# Reading an Interface, One Swap at a Time

The target is an iron-sulfur cluster assembly accessory protein from a Gammaproteobacteria bacterium, possibly a single domain of it. Proteins of this family help cells build or deliver iron-sulfur clusters.

Target sequence: MSSSSQPITLTESAARQVAESAAQADIKDTALRFAVEKLDSGQFRYAMGFDDVNNESDLRYQSQGIDIVVAPDSIDLLDGTVMDYVELDNGEKQFVFLNPNDPNYSPASSS

The binder is a nanobody, a single antibody domain that grips mainly through three loops, CDR1, CDR2 and CDR3. Residues are numbered straight along each chain, not by an antibody scheme.

Starting binder sequence: DVQLVESGGGLVQPGGSLRLSCAASGRTLIFIGTGWFRQAPGKAREFVVAINLLGFTIDAVSLEGRFTISRDNAKNTVYLQINSLRPEDTAVYYCASSTRRRILYLEDAEDYDYWGQGTLVTVSS

Predicted complex (target, then binder):
Amino acid sequence: MSSSSQPITLTESAARQVAESAAQADIKDTALRFAVEKLDSGQFRYAMGFDDVNNESDLRYQSQGIDIVVAPDSIDLLDGTVMDYVELDNGEKQFVFLNPNDPNYSPASSS
Amino acid sequence: DVQLVESGGGLVQPGGSLRLSCAASGRTLIFIGTGWFRQAPGKAREFVVAINLLGFTIDAVSLEGRFTISRDNAKNTVYLQINSLRPEDTAVYYCASSTRRRILYLEDAEDYDYWGQGTLVTVSS
């Protein structure tokens, strides 16, 4: 199992959109940072953004050609997460986190 | 020079809805994050909702999801949809934007470089 070494991975669709957004903003040599915290209510609160801070304790790797950074405190909470970029029924596109550790996550059924 | 211009405030009745707009004027900058804050009379300014360059949004948990941010890149405009208005939502609403790349949560006013003058929303009783 390589989940602890790469707790979150990107689909090709998500990686393409991240790269397009970075190019539009002229962002270079910057990683995509993920963070998650568990609120007192039990809800997971996600954060995602470009980050140029270099913390030696952070887990760094690549997924689909995108440099990923995850702080140690978020590794277990993100373990097994896939981030996708999908079109919703209303035609809007958004990033989604498919995280089996999130108690509010309902794995997609085909219905 | 860059200015953020809020519009759409006014007097509304409880239970109603309102959409505020925030348009950048002057030189167009690529904003890494755009957010809405509000300040009621006699109270501290508080975070409402924000959206980053990737379209990721975060809202203040205490506001129970009644506030939704969206962005129209073609118009260089960000919107705040306010639903189920209550008298305690009466406040001046400020749009703010950031060009800083290290923005994860966007809840702190210190992270924002540009601020609008605000638009007043009054919810009658």

The starting design lies across target strands, with a helix and some loops at the edges. From CDR1, binder Ile30 touches target Ala25. In CDR2, the side chain of Asn52 hydrogen-bonds to the backbone of target Met48, Leu53 rests on Ser21 and Phe50, and Leu54 meets Met48, Phe50 and Phe95. Phe56 covers Tyr46, Ala47, Met48 and Phe97, while Ile58 lies against Arg45. In CDR3, Arg101 reaches Asp26 and Ile27, Leu104 sits on Arg33 and Met48, Tyr105 touches Ala47, and Glu107 forms a salt bridge with Arg45.

All of these structures and outcomes are computed, and no experiment has yet checked them. Each trial is compared with the working design, meaning the best one so far, and a swap is carried forward only if the prediction improves. Try guessing each answer before reading on.

## Trial 1: asparagine 52 to lysine

Please excuse the basic question, but what does swapping asparagine 52 to lysine do to affinity for the target?

It is predicted to reduce it, and by a large margin, so asparagine stays. Asn52 is in CDR2, where its side chain hydrogen-bonds to the backbone of target Met48. The lysine cannot be placed reliably, so its own contacts are unknown. A likely reason is that a longer, charged side chain does not replace asparagine's compact polar group.

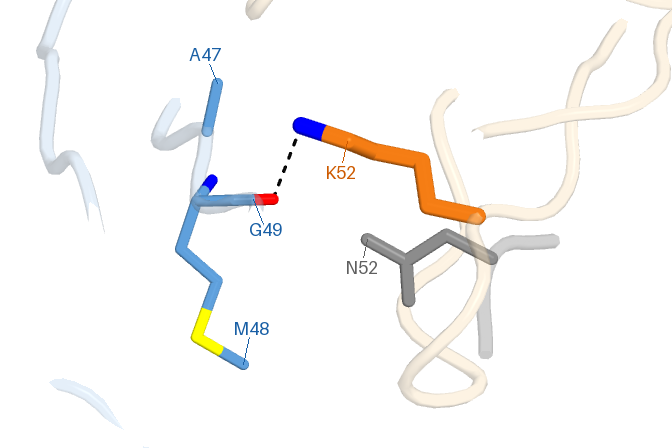
Asparagine 52 to lysine in close-up, with the old side chain gray, the new one orange, and target residues Ala47, Met48 and Gly49 blue. In every panel, a dashed line is a polar contact in that particular model; the text follows the consensus of the predictions, so the two can differ.

## Trial 2: phenylalanine 56 to glutamine

Would you expect phenylalanine 56 to glutamine to help this binder engage the target?

No, it is predicted to hinder engagement, and the working design keeps its phenylalanine. Phe56, also in CDR2, lies over target Tyr46, Ala47, Met48 and Phe97, a largely hydrophobic patch. Where the glutamine would settle is uncertain. Its polar side chain is probably a poor substitute for an aromatic ring on such a surface.

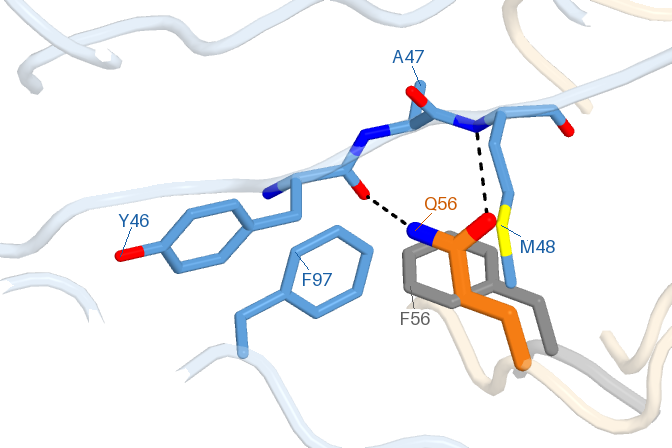
Phenylalanine 56 to glutamine, shown with target residues Tyr46, Ala47, Met48 and Phe97.

## Trial 3: asparagine 52 to proline

Does asparagine 52 to proline undermine what the working design already does well against the target?

Yes, the prediction is that it undermines it, though less severely than lysine did at this position. Proline is not kept. The side chain of Asn52 again starts with its hydrogen bond to the backbone of target Met48. The modelled position of the proline is not dependable, but its side chain has no polar group with which to make that bond, which plausibly accounts for the loss.

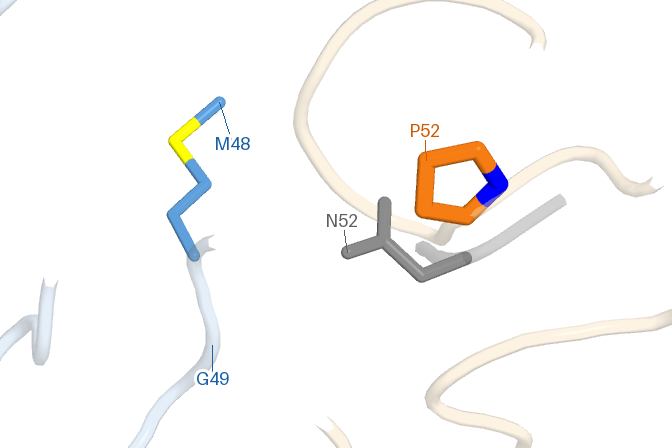
Asparagine 52 to proline, shown with target residues Met48 and Gly49.

## Trial 4: asparagine 52 to glycine, leucine 53 to valine, phenylalanine 56 to leucine

Please excuse another basic question, but what do asparagine 52 to glycine, leucine 53 to valine and phenylalanine 56 to leucine, made together, do to affinity for the target?

Together they are predicted to reduce it, and none is carried forward. Before the swaps, Asn52 bonds to the Met48 backbone, Leu53 rests on target Ser21 and Phe50, and Phe56 covers Tyr46, Ala47, Met48 and Phe97. None of the replacements has a trustworthy placement. Glycine has no side chain to make the Asn52 bond, and leucine lacks phenylalanine's ring, so either could contribute. The trial cannot say which swap matters most.

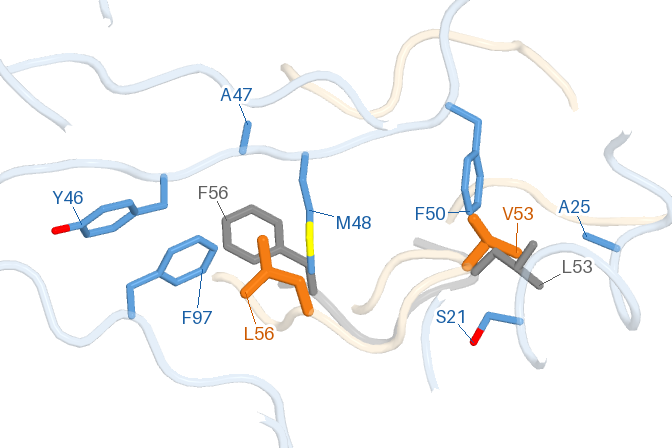
Phenylalanine 56 to leucine and leucine 53 to valine, shown with target residues Ser21, Ala25, Tyr46, Ala47, Met48, Phe50 and Phe97.

## Trial 5: leucine 53 to valine

Would you expect leucine 53 to valine, on its own, to help this binder engage the target?

Yes, it is predicted to help, and valine 53 joins the working design. The side chain gives up target Ser21 but keeps Phe50, while neighbouring Leu54 gains contact with Gly49. Perhaps the smaller hydrophobic group lets the loop sit a little better, but the contacts alone do not settle it. The result also suggests that this swap was not, by itself, what spoiled the previous trial.

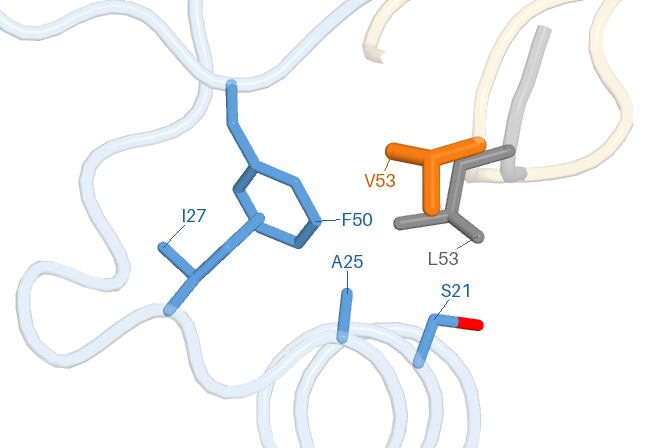
Leucine 53 to valine, shown with target residues Ser21, Ala25, Ile27 and Phe50.

## Trial 6: leucine 54 to phenylalanine, aspartate 59 to glutamine, isoleucine 103 to valine

Do leucine 54 to phenylalanine, aspartate 59 to glutamine and isoleucine 103 to valine undermine what the working design already does well against the target?

Yes, as a set they are predicted to undermine it, and all are dropped. Phe54 keeps Leu54's contacts with target Val18, Met48, Gly49 and Phe50 and adds Ser21 and Leu32. Elsewhere there are losses. The backbone of residue 59 no longer hydrogen-bonds to Arg45, Val103 has only light contact where Ile103 lay on Ala47, Met48 and Gly49, and Phe56 trades Tyr46 and Ala47 for Phe95. A bigger ring at 54 may disturb its neighbours, but the swaps cannot be separated.

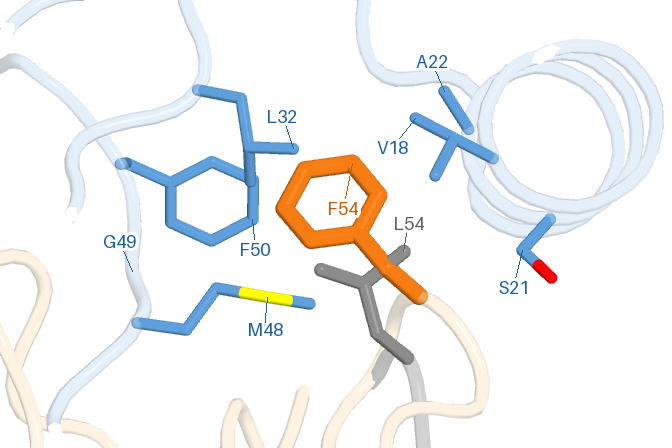
Leucine 54 to phenylalanine, shown with target residues Val18, Ser21, Ala22, Leu32, Met48, Gly49 and Phe50.

## Trial 7: leucine 54 to phenylalanine, phenylalanine 56 to arginine, glutamate 107 to asparagine

What do leucine 54 to phenylalanine, phenylalanine 56 to arginine and glutamate 107 to asparagine, taken together, do to affinity for the target?

They are predicted to reduce it greatly, so the working design is unchanged. Leu54 and Phe56 supply hydrophobic contact in CDR2, and Glu107 in CDR3 pairs its negative charge with target Arg45. The new side chains cannot be located with any assurance. Uncharged asparagine cannot form that salt bridge, and arginine brings charge to a mostly hydrophobic patch. Both are reasonable suspects, though neither is isolated.

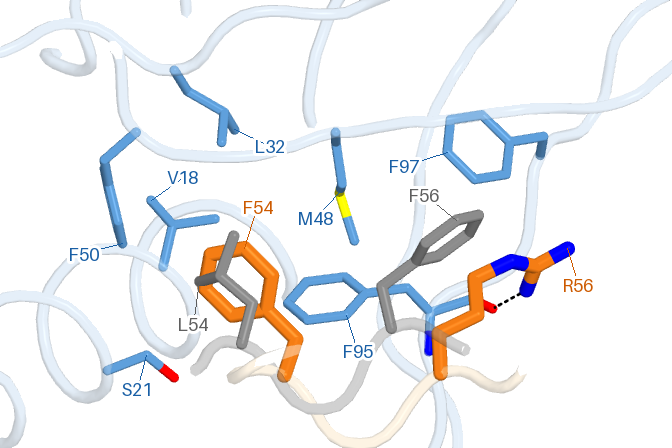
Leucine 54 to phenylalanine and phenylalanine 56 to arginine, shown with target residues Val18, Ser21, Leu32, Met48, Phe50, Phe95 and Phe97.

## Trial 8: leucine 104 to isoleucine

Would you expect leucine 104 to isoleucine to help this binder engage the target?

No, engagement is predicted to be about the same, and leucine is retained. Residue 104 is in CDR3. In the working design Leu104 lies against target Ala35, whereas Ile104 touches Arg33 and Asp51 instead. The two side chains are equally large and both hydrophobic, so an even exchange is plausible.

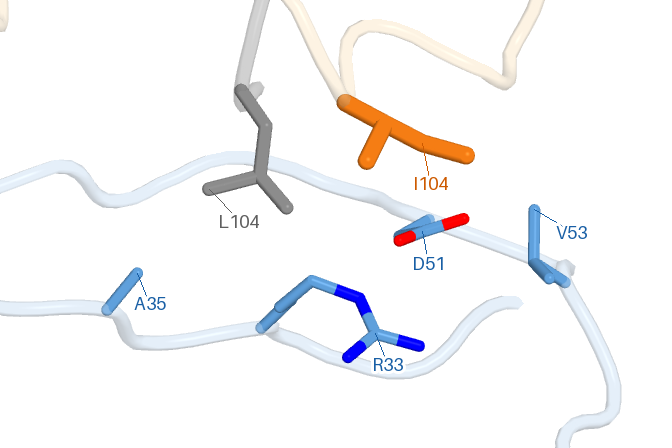
Leucine 104 to isoleucine, shown with target residues Arg33, Ala35, Asp51 and Val53.

## Trial 9: isoleucine 58 to arginine

Does isoleucine 58 to arginine undermine what the working design already does well against the target?

No, it is predicted to build on it, and arginine 58 is carried forward. Ile58, in CDR2, rested on target Arg45. Arg58 sits near that same positive charge, which is unfavourable in itself, but its side chain also hydrogen-bonds to the backbone of Tyr46 and touches Ala47. Nearby, binder Asp59 gains a salt bridge with Arg45, and Arg101 gains a hydrogen bond to the Asp26 backbone. These additions probably outweigh the like charges.

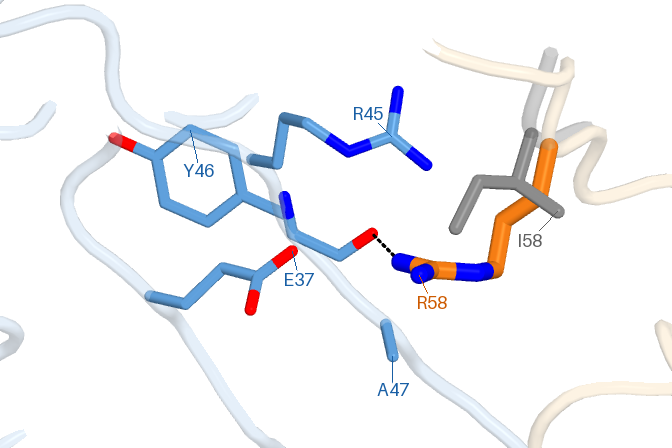
Isoleucine 58 to arginine, shown with target residues Glu37, Arg45, Tyr46 and Ala47.

## Trial 10: phenylalanine 56 to valine

What does phenylalanine 56 to valine do to affinity for the target?

It is predicted to reduce it, and phenylalanine holds its place. Phe56 spans target Tyr46, Ala47, Met48 and Phe97, while Val56 keeps only Met48. Arg58 also loses Ala47, although Arg102 picks up Asp52. Valine is hydrophobic but small, and probably cannot cover the patch that the ring covers.

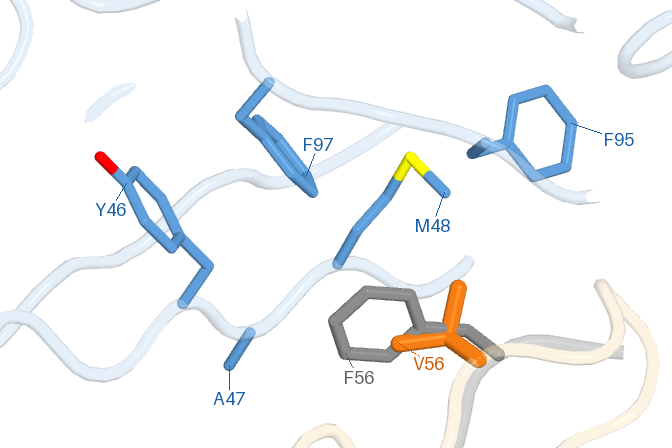
Phenylalanine 56 to valine, shown with target residues Tyr46, Ala47, Met48, Phe95 and Phe97.

## Trial 11: phenylalanine 56 to methionine

Would you expect phenylalanine 56 to methionine to help this binder engage the target?

No, engagement is predicted to stay about the same, so the swap is not adopted. Met56 still reaches target Tyr46, Met48 and Phe97, losing only Ala47. Arg58 shifts too, touching Arg45 but giving up Ala47 and its hydrogen bond to the Tyr46 backbone. Methionine's larger hydrophobic side chain may explain why it holds up where valine did not.

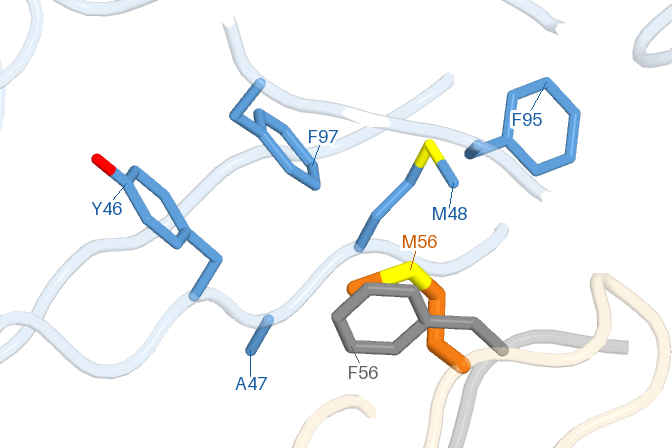
Phenylalanine 56 to methionine, shown with target residues Tyr46, Ala47, Met48, Phe95 and Phe97.

## Trial 12: valine 53 to phenylalanine, isoleucine 103 to threonine, leucine 104 to tyrosine

Do valine 53 to phenylalanine, isoleucine 103 to threonine and leucine 104 to tyrosine undermine what the working design already does well against the target?

No, the prediction is that the combination keeps pace, but with no gain none of it is kept. Phe53 leaves target Phe50 for Ser21 and Ala25. Thr103 hydrogen-bonds to the Phe50 backbone through both its own backbone and its side chain, where Ile103 made only slight contact. Tyr104 keeps Arg33 and Met48, drops Ala47, and adds Gly49 and Asp51. Meanwhile Asp59 loses its salt bridge with Arg45. Gains and losses may cancel, but the individual effects stay hidden.

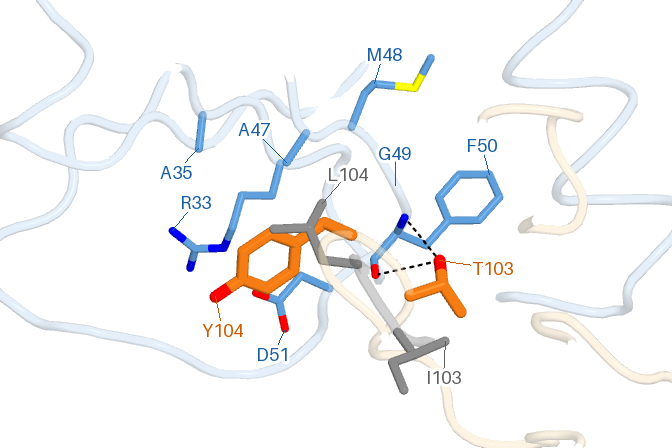
Leucine 104 to tyrosine and isoleucine 103 to threonine, shown with target residues Arg33, Ala35, Ala47, Met48, Gly49, Phe50 and Asp51.

## Trial 13: arginine 101 to lysine

What does arginine 101 to lysine do to affinity for the target?

It is predicted to raise it, and lysine 101 enters the working design. In CDR3, Arg101 hydrogen-bonds to the backbones of target Ala25 and Asp26 and touches Ile27. Lys101 keeps the bond to Ala25 and the Ile27 contact, loses the bond to Asp26, and now also rests on Ala25. Arg102 gains Phe50. The positive charge is preserved, but these modest changes do not clearly explain the gain.

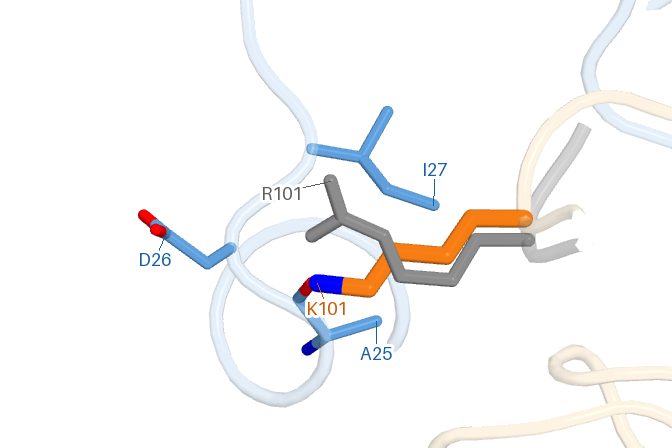
Arginine 101 to lysine, shown with target residues Ala25, Asp26 and Ile27.

## Trial 14: isoleucine 103 to threonine, leucine 104 to isoleucine, aspartate 108 to arginine

Would you expect isoleucine 103 to threonine, leucine 104 to isoleucine and aspartate 108 to arginine to help this binder engage the target?

Yes, together they are predicted to help, and all are carried forward. Thr103 keeps the backbone-to-backbone hydrogen bond with target Phe50 and adds one from its side chain, which isoleucine could not make. Ile104 gives up Arg33, keeps Ala47 and Met48, and gains Gly49, Asp51 and a backbone bond with Phe50. Lys101 now touches Thr30 and Asp52, though it loses its bond to the Ala25 backbone. Residue 108 has no steady target contact before or after, so its part is unclear, and credit belongs to the set.

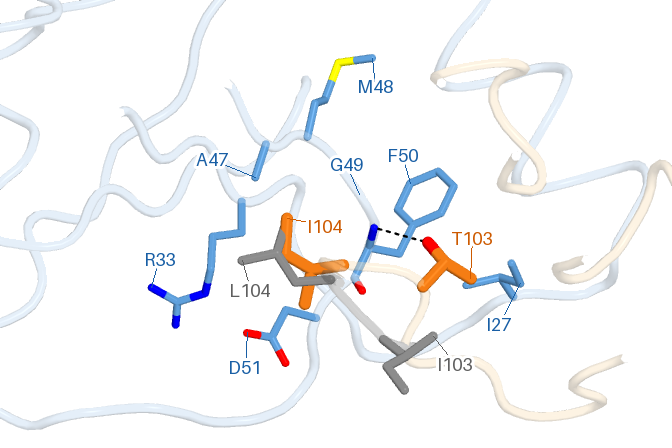
Leucine 104 to isoleucine and isoleucine 103 to threonine, shown with target residues Ile27, Arg33, Ala47, Met48, Gly49, Phe50 and Asp51.

## Trial 15: phenylalanine 56 to valine

Does phenylalanine 56 to valine, tried again in the new setting, undermine what the working design already does well against the target?

Yes, it is predicted to undermine it badly, and phenylalanine remains. Phe56 still covers target Tyr46, Ala47, Met48 and Phe97, while Val56 only grazes Met48 and Phe95. Lys101 loses Thr30 and Asp52, including a salt bridge with Asp52. Asp59 does gain a salt bridge with Arg45, but that evidently does not compensate. As before, valine is probably too small for this patch.

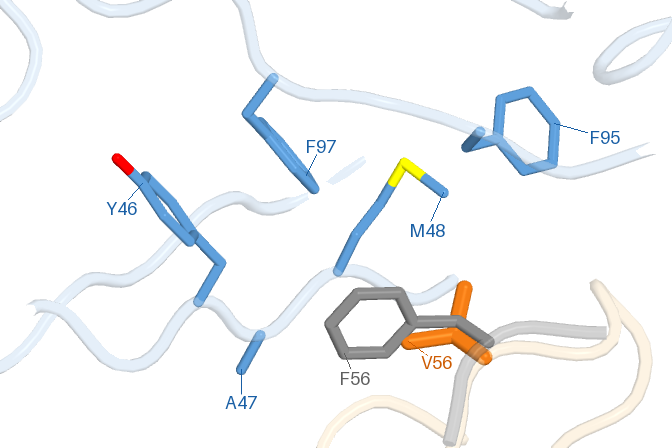
Phenylalanine 56 to valine in the later working design, shown with target residues Tyr46, Ala47, Met48, Phe95 and Phe97.

## Trial 16: isoleucine 104 to leucine

What does returning isoleucine 104 to leucine do to affinity for the target?

It is predicted to reduce it, so isoleucine stays. Leu104 regains target Arg33 and keeps Ala47 and Met48, but loses Gly49, Asp51 and the backbone bond with Phe50. Lys101 also loses Ile27 and its salt bridge with Asp52. Size and polarity barely differ between the two residues, so side-chain shape may matter here. In Trial 8 the same pair came out about even, which suggests that the preference depends on the surrounding sequence.

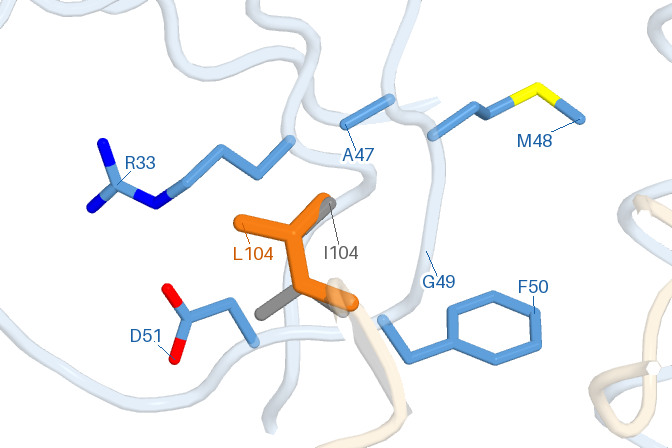
Isoleucine 104 to leucine, shown with target residues Arg33, Ala47, Met48, Gly49, Phe50 and Asp51.

## Trial 17: arginine 58 to lysine

Would you expect arginine 58 to lysine to help this binder engage the target?

No, it is predicted to hinder engagement, and arginine is kept. Arg58 hydrogen-bonds to the backbone of target Tyr46 and rests on Ala47, whereas Lys58 makes only faint contact with Arg45, Tyr46 and Ala47. Asp59 gains a salt bridge with Arg45, but Glu107 loses its own, and Tyr105 leaves Ala47. Both side chains are positive, so charge alone does not seem to be what makes arginine useful here.

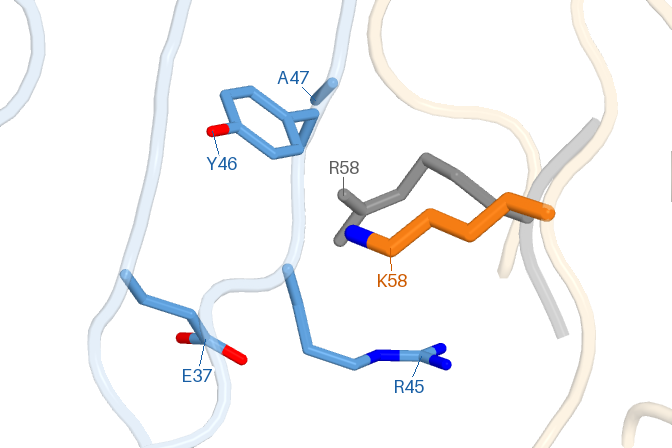
Arginine 58 to lysine, shown with target residues Glu37, Arg45, Tyr46 and Ala47.

## Trial 18: threonine 103 to phenylalanine

Does threonine 103 to phenylalanine undermine what the working design already does well against the target?

Yes, the prediction is that it undermines it severely, and threonine is retained. Phe103 keeps the backbone-to-backbone hydrogen bond with target Phe50, but has no polar group to replace the one from threonine's side chain. Ile104 loses its backbone bond with Phe50 and its contact with Asp51, and Lys101 loses its salt bridge with Asp52. The large ring probably does not fit without disturbing its neighbours.

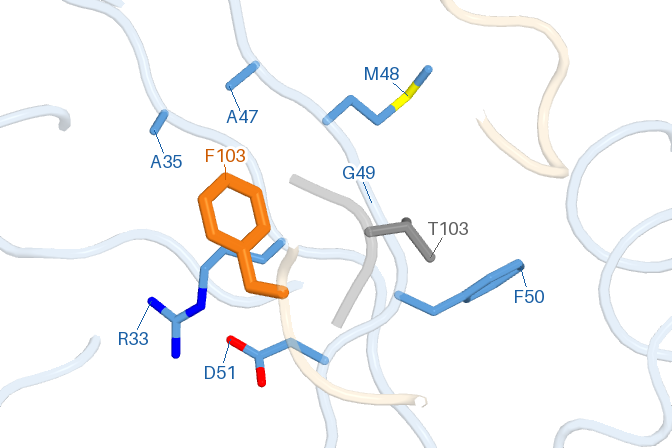
Threonine 103 to phenylalanine, with the old binder laid onto the new pose and target residues Arg33, Ala35, Ala47, Met48, Gly49, Phe50 and Asp51 shown.

## The design that remains

The overall best is the working design from Trial 14. It differs from the start by valine 53, arginine 58, lysine 101, threonine 103, isoleucine 104 and arginine 108, and is predicted to bind far better than the starting design.

Final binder sequence: DVQLVESGGGLVQPGGSLRLSCAASGRTLIFIGTGWFRQAPGKAREFVVAINVLGFTRDAVSLEGRFTISRDNAKNTVYLQINSLRPEDTAVYYCASSTRKRTIYLERAEDYDYWGQGTLVTVSS

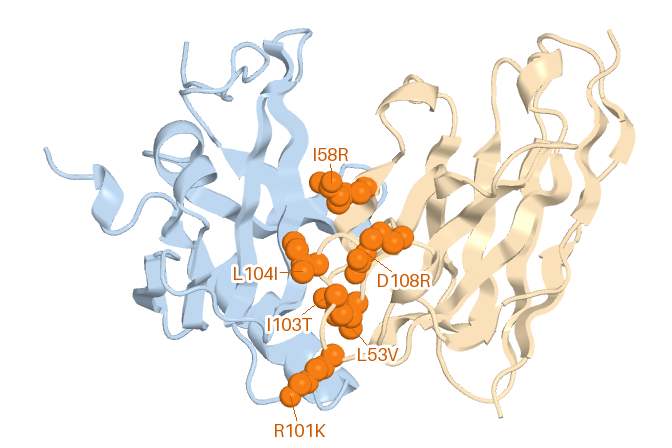
The whole final complex, with the target pale blue, the binder pale orange, and the side chains that differ from the start as orange spheres.

## What this target wants from a binder

The predictions favor a broad hydrophobic contact framed by well-placed polar groups. At the centre, position 56 needs a large hydrophobic side chain to cover target Tyr46, Ala47, Met48 and Phe97. Phenylalanine serves well and methionine about equally, while valine and glutamine fall short. Position 53 favors valine over leucine. Leucine 54 is best left alone for now, since phenylalanine there appeared only in losing combinations.

Polar groups count where they meet the target's exposed backbone. Keep asparagine at 52 for Met48, because lysine and proline both lose ground. Threonine at 103 suits the Phe50 backbone, and a bulky phenylalanine there is to be avoided. At 104, isoleucine is favored in the final setting, though it made little difference earlier.

For charge, the predictions favor arginine at 58, ahead of isoleucine or lysine, and lysine rather than arginine at 101, where it can pair with target Asp52. Glutamate 107 pairs with target Arg45 and is sensibly kept, although its replacement was tried only alongside other swaps. Arginine 102, which pairs with Asp51 in the final design, was never varied, and the value of arginine 108 remains open.